# Residue replacements in a nanobody against a RusA family nuclease

The target is a RusA family crossover junction endodeoxyribonuclease from Auritidibacter ignavus, or possibly one domain of it. The site spans helices, strands and loops, and mixes hydrophobic and charged side chains.

Target sequence: MTPDEILGLPEGYLSLLAQEPSIEFTVPGNPVPKGRPRVTKTGHTYTPERTLNAELAILTAYTKAGGRKHHNKTTRFTVVMIFDLDHRRRVDIDNLQKTVLDGLNKWAWADDTQVTKVHAMKRHVPKGQAKTTITIYQHDPT

Starting nanobody, 113 residues: DVQLQASGGGSVQAGGSLRLSCVASQNIDVSGRNGWYRQVPGSQRERVALIALTVTNYAGSVEGRFTISRDNAKNSIYLQMNNLKPEDSAVYYCRAAIDGVYWGQGTQVTVSS

The predicted pose of the binder on its target:
């Protein structure tokens, strides 16, 4: 068990503490997983809308925190995502991450391939305290 | 509205001590990047000390002389500054994670020779 895991933090979080993030922001409400518009499919058009609204909420929080549109295709990014859920329903963490990356694509970075590391964690929190905390670090190509 | 109130700055001779306090109007997210930065006019604001849960991180120039602490019941972050040097003179800003990132208004620290 890593020191990060013992403290209830994403693996790799502590190694980043000494680095200055380019931005950190919080999106209120329960994290929303990336939805698909098929399968049990009758009436599933509402699922894509919920995903699109979640992506917009992420971008809105980014811009309110002072985030700018990024046009450079050579900068690399590390993204830390802490998902605080106030419910016990099953949610896959990779689908939560996809919503964040898709919501920030073309804004926080020009292309998703510029994101070279993701540190993510789900946590359970008391009712009414759900949120997503996103921290973005920039670094030179290696 | 969330407010951070920083206090405890002042003037002191080199070798002296000061204790900064930062009080938040709401609960601090103790897992966030909470702590102190400082700024000299004409320079960028620089990290001094951060505390995330029980882990502390210090700028190299202050390690061993400054101690950061947090009192969760009082929504407060403290910076004990010992063996102060003239180069520690700056405006000190507290930073706290709550439902976003917030900054205090700053408190001046002046260290004379």

Numbering is sequential along each chain and follows no antibody scheme. All structures and binding effects here are computed, and none is measured.

## D29F and G32R

Both replacements lie in CDR1 of the starting design, which has no reliable pose and so no assignable contacts. The variant is predicted to be a worse binder than the start. Its placement is also uncertain, leaving the decline unexplained.

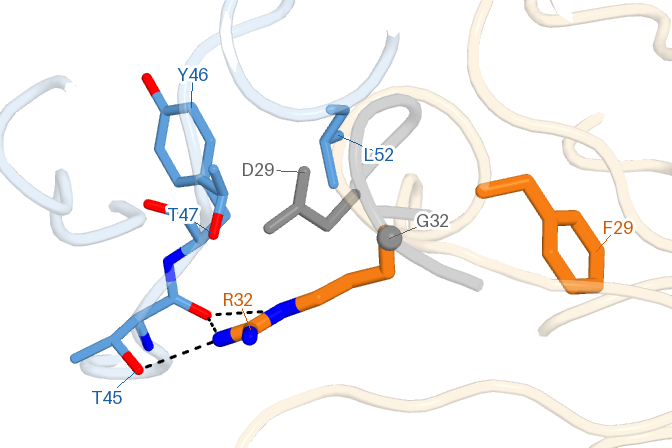
D29F and G32R near target Thr45, Tyr46, Thr47 and Leu52, with the old binder overlaid on the new pose (old side chains gray, new orange, target blue). Here and below, any dashes link polar atoms that lie close in one sampled model; the text follows the consensus of the predictions, so the two can differ.

## V55I

Binder Val55, in CDR2, has no defined partners. After V55I, the nanobody is expected to bind more loosely than the start. No dependable pose emerges to show why.

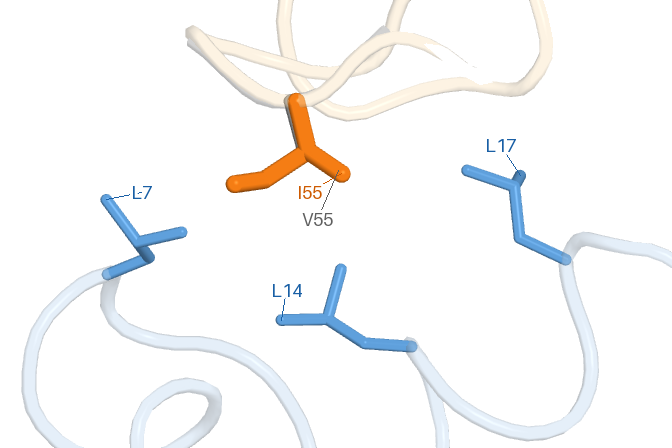
V55I with target Leu7, Leu14 and Leu17.

## S31G and V101T

Binder Ser31 (CDR1) and Val101 (CDR3) likewise lack assignable contacts. With S31G and V101T in place, modelled engagement is worse than for the start. The pose remains unresolved, and the two effects cannot be separated.

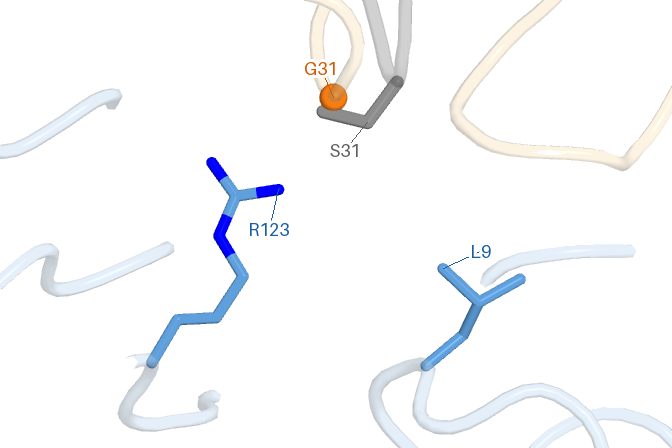
S31G with target Leu9 and Arg123.

## V30E

This replacement puts a carboxylate in CDR1, where Val30 has no established contacts. The variant is predicted to be a far better binder and becomes the current lead. A defined pose appears, with Glu30 forming salt bridges to target Arg123 and Lys131, despite the like charge of nearby target Asp84. This charged patch plausibly suits glutamate better than valine, although removing valine may itself matter.

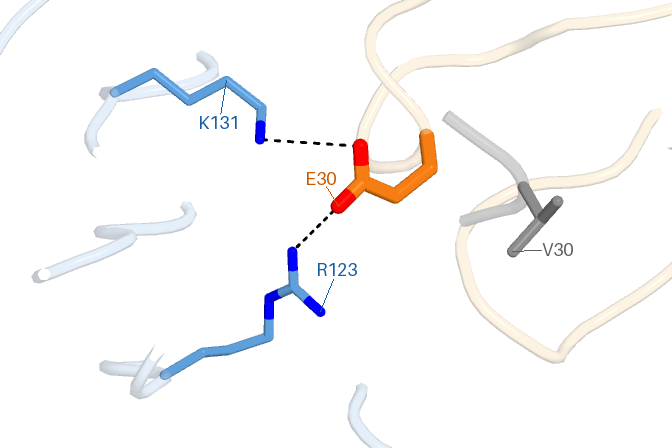
V30E with target Arg123 and Lys131.

## D99I and G100P

In CDR3, Asp99 forms a backbone-to-backbone hydrogen bond with target Thr26 and a salt bridge with target Lys64, while Gly100 grazes target Glu24 and Phe25. After D99I and G100P, predicted binding is far looser, and the pose becomes unreliable. Isoleucine removes the charge and proline may distort the backbone pairing, so either could be responsible.

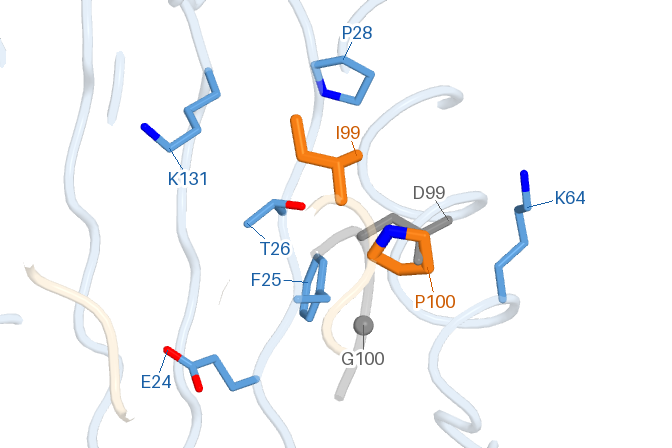
D99I and G100P with target Glu24, Phe25, Thr26 and Lys64.

## A97L and G100R

In CDR3, Ala97 makes no persistent contact, and Gly100 only brushes target Glu24 and Phe25. With A97L and G100R in place, computed engagement improves, and this design becomes the current lead. Leu97 rests against target Glu24, Phe25 and Thr26, and Arg100 against target Ala65. Binder Arg33 also gains a backbone hydrogen bond to target Glu24. Fuller coverage of the strand probably helps, but neither replacement is tested alone.

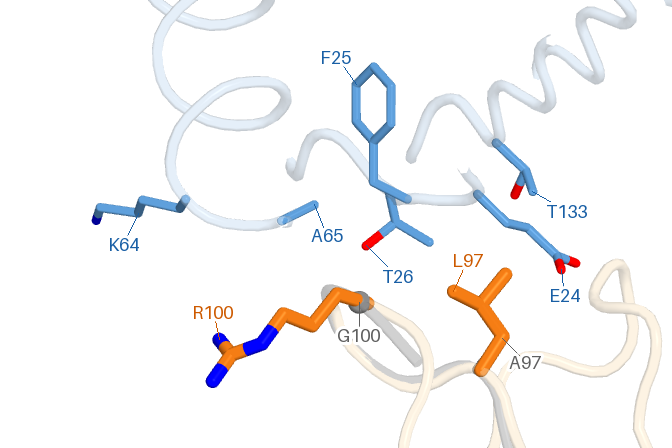
A97L and G100R with target Glu24, Phe25, Thr26 and Ala65.

## D29E and R33Y

In CDR1, Asp29 contacts target Thr26, Lys131 and Thr133. Binder Arg33 hydrogen-bonds to the target backbone at Leu17 and Gln19 and lies against Pro21 and Glu24. The D29E and R33Y variant is predicted to be a worse binder than the current lead. Tyr33 keeps the Leu17 bond but loses that to Gln19, while Glu29 pairs with target Arg123 and Lys131 close to Asp84. The lost bond or charge repulsion could account for the decline.

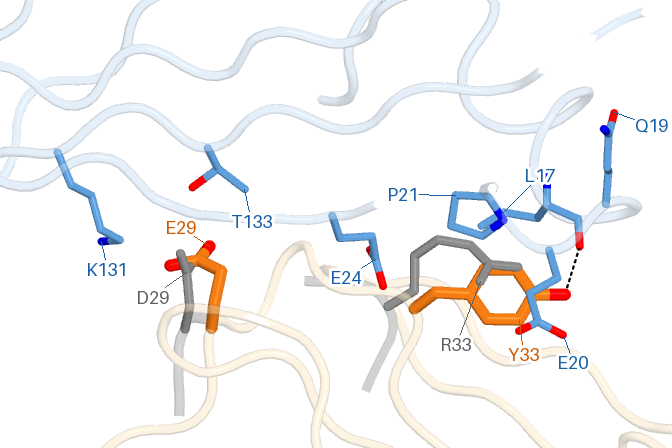
D29E and R33Y with target Leu17, Gln19, Glu24 and Lys131.

## E30P

Binder Glu30 now forms a salt bridge with target Arg123. After E30P, the nanobody is expected to bind about as before, and the current lead stands. Pro30 has no lasting contact, though binder Ser31 and Arg33 gain hydrogen bonds to target Thr133 and Tyr137, respectively. The salt bridge appears dispensable in this background.

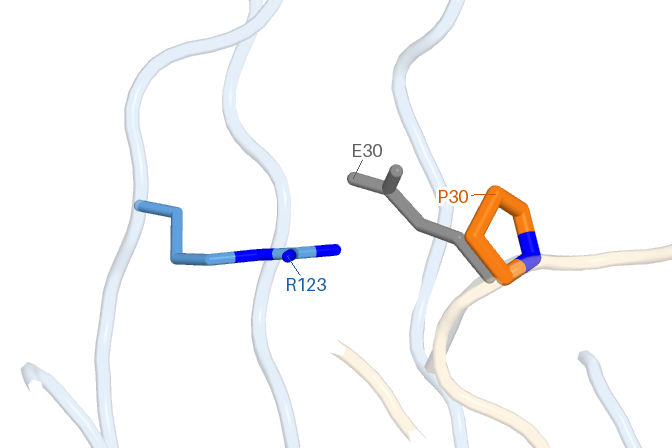
E30P with target Arg123.

## D29A and L50Y

Binder Asp29 has polar contacts with target Lys131 and Thr133, and Leu50, in CDR2, skims target Leu17. With D29A and L50Y in place, modelled engagement is worse than for the current lead. Ala29 retains only faint contact, while Tyr50 packs against target Leu17 and hydrogen-bonds to its backbone. Either lost polarity at 29 or added bulk at 50 may outweigh that gain.

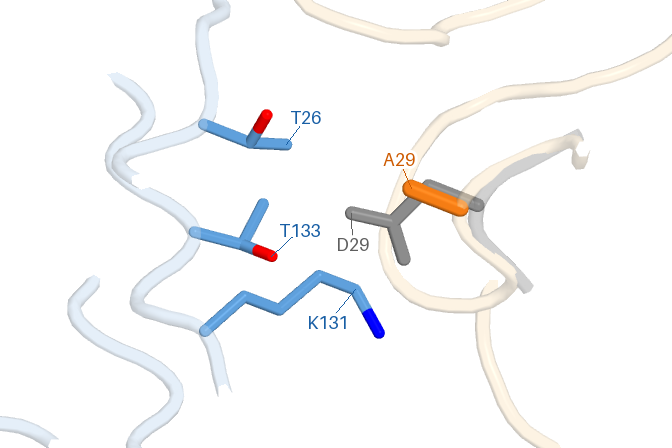
D29A with target Thr26, Lys131 and Thr133.

## E30N

This replacement substitutes a neutral amide for the carboxylate paired with target Arg123. The variant is predicted to be about as good a binder as the current lead, which keeps Glu30. Like proline, Asn30 finds no stable partner. The earlier gain from V30E may therefore owe more to removing valine than to adding charge, or the altered CDR3 may now compensate.

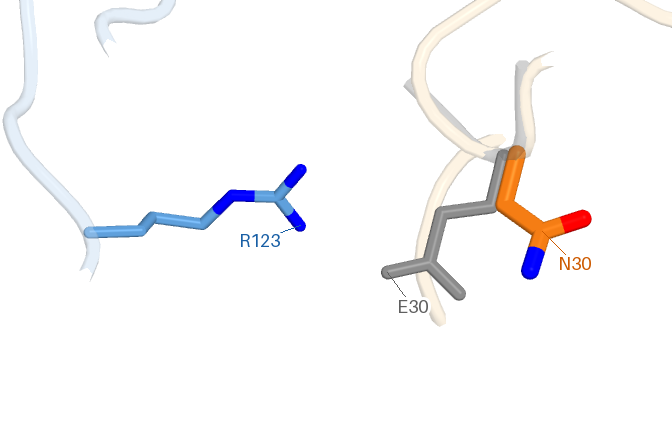
E30N with target Arg123.

## G32H

Gly32, in CDR1, lightly touches target Glu24. After G32H, the nanobody is expected to bind far more loosely. His32 hydrogen-bonds to target Thr133, but binder Asp29 loses its own bond there, and Glu30 loses its bridge to target Arg123. A bulky side chain here probably displaces the surrounding loop.

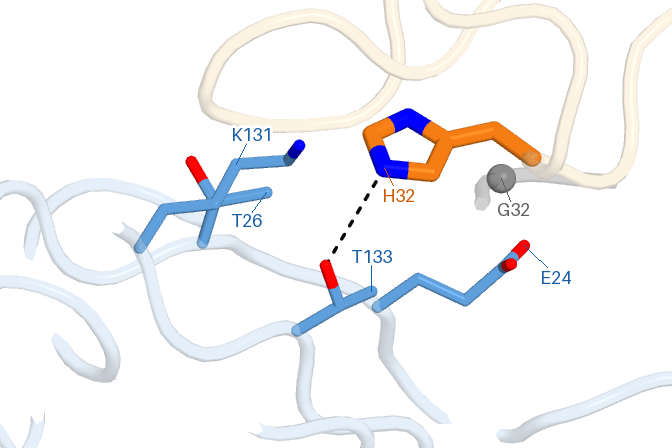
G32H with target Glu24, Thr26, Lys131 and Thr133.

## V55I and R100M

Binder Val55 sits against target Leu14 and Leu17, and Arg100 against target Ala65. With V55I and R100M in place, computed engagement roughly matches the current lead, and neither is kept. Ile55 additionally reaches target Leu7 and Leu9, and Met100 touches target Lys64 and Ala65. Unless opposing effects cancel, neither the extra packing nor the charge at 100 seems important.

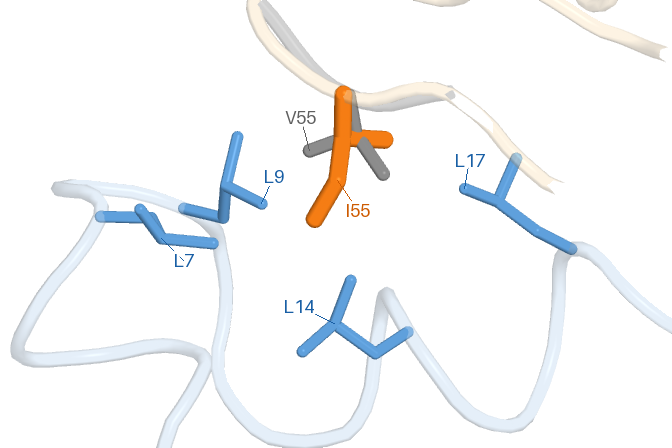
V55I with target Leu7, Leu9, Leu14 and Leu17.

## D29S

Binder Asp29 lies against target Thr26, with a salt bridge to Lys131 and a hydrogen bond to Thr133. The D29S variant is predicted to be a better binder and becomes the current lead. Ser29 only grazes those three residues, so its contacts do not explain the gain. A small neutral polar group may cost less to strip of water than a carboxylate.

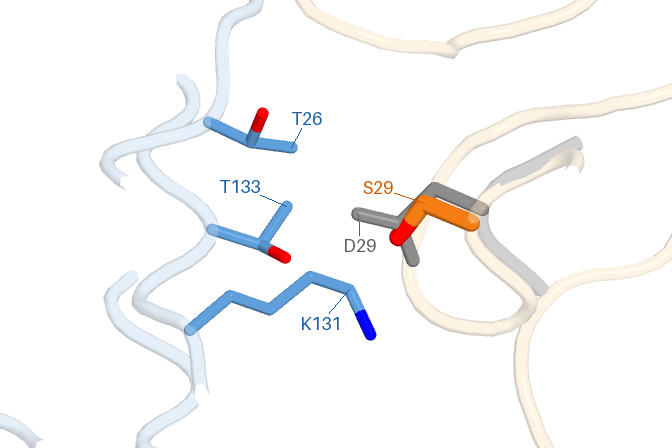
D29S with target Thr26, Lys131 and Thr133.

## R33G

Binder Arg33 hydrogen-bonds to the target backbone at Leu17 and Gln19, packs along that region and now forms a salt bridge with target Glu20. After R33G, predicted binding is looser. Gly33 retains only the backbone hydrogen bond to target Glu24. Binder Arg95 takes over the Glu20 bridge, apparently without making up for the missing side chain.

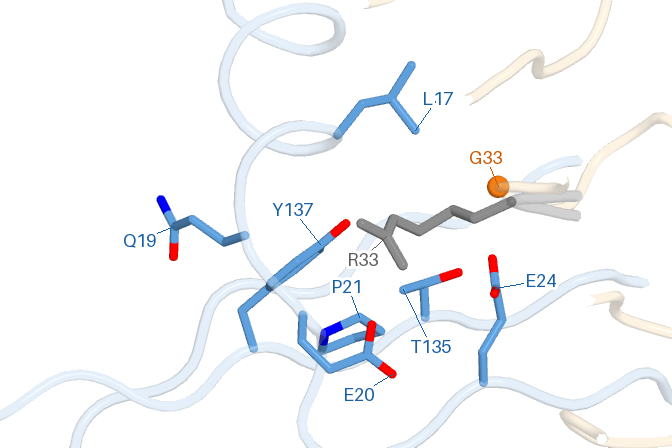
R33G with target Leu17, Gln19, Glu20, Pro21 and Glu24.

## S31F

Binder Ser31 nestles against target Ile82 and Thr133 and hydrogen-bonds to Arg123. With S31F in place, modelled engagement is far worse than for the current lead. Phe31 contacts target Ile82, Met121 and Arg123, but the Arg123 hydrogen bond disappears, as does the packing of binder Leu53 against that residue. The ring is probably too large for this space.

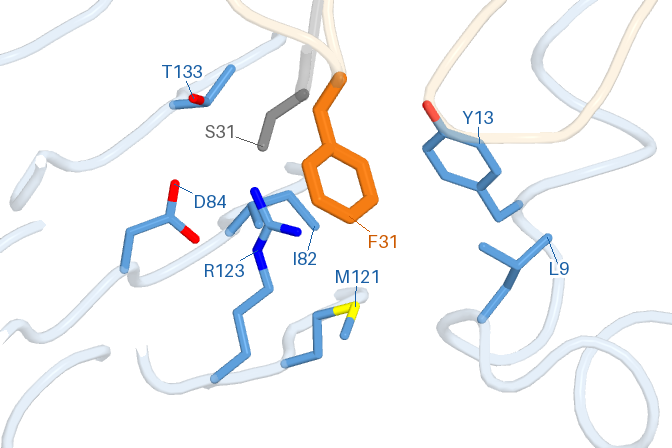
S31F with target Ile82, Met121, Arg123 and Thr133.

## S29N and L50I

Binder Ser29 has marginal contact with target Thr26, Lys131 and Thr133, as does Leu50 with target Leu17. The S29N and L50I variant is predicted to be a better binder and becomes the current lead. Asn29 hydrogen-bonds to Thr26 and Thr133 and leans on Lys131, while Ile50 still scarcely reaches Leu17. Hydrogen bonding without a charge is a plausible cause, though L50I may contribute.

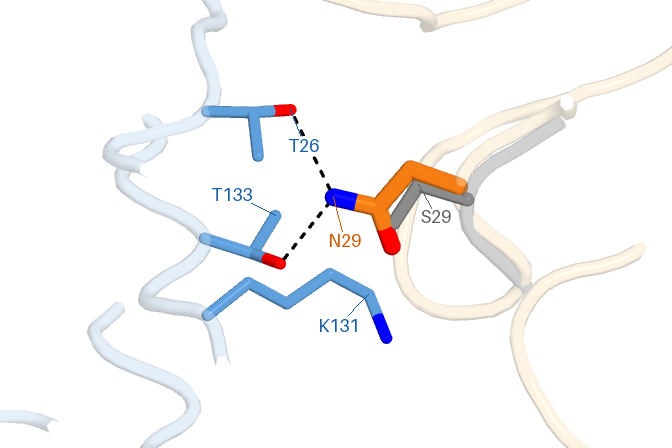
S29N with target Thr26, Lys131 and Thr133.

## D29N, V30E, L50I, A97L and G100R together

The best design overall carries these five replacements. It has a confidently modelled interface and is predicted to bind far better than the start.

Final sequence: DVQLQASGGGSVQAGGSLRLSCVASQNINESGRNGWYRQVPGSQRERVAIIALTVTNYAGSVEGRFTISRDNAKNSIYLQMNNLKPEDSAVYYCRALIDRVYWGQGTQVTVSS

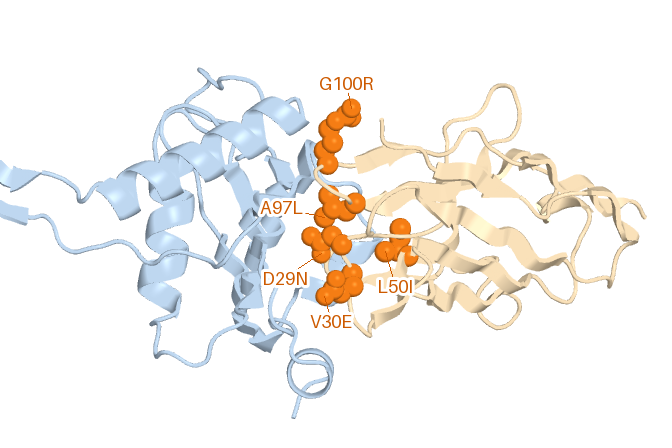
The final complex, with the target pale blue, the binder pale orange and side chains that differ from the start as orange spheres.

## What the predictions favor

In CDR1, the predictions favor a neutral polar residue at 29, serine at 31, glycine at 32 and arginine at 33, which reaches the target backbone and Glu20. Glutamate at 30 far outperforms the starting valine, although proline and asparagine serve about equally well in a later background.

In CDR2, hydrophobic Ala52 and Val55 cover the target's leucine patch around Leu17, and enlarging position 55 shows no benefit. In CDR3, Ile98 and Asp99 make backbone hydrogen bonds with target Thr26, flanked by Leu97 and a long side chain at 100, while Arg95 pairs with target Glu20 and Glu24.

The predictions most strongly disfavor bulky rings at binder positions 31 and 32 and the combination of D99I with G100P. Removing the Arg33 side chain is also best avoided.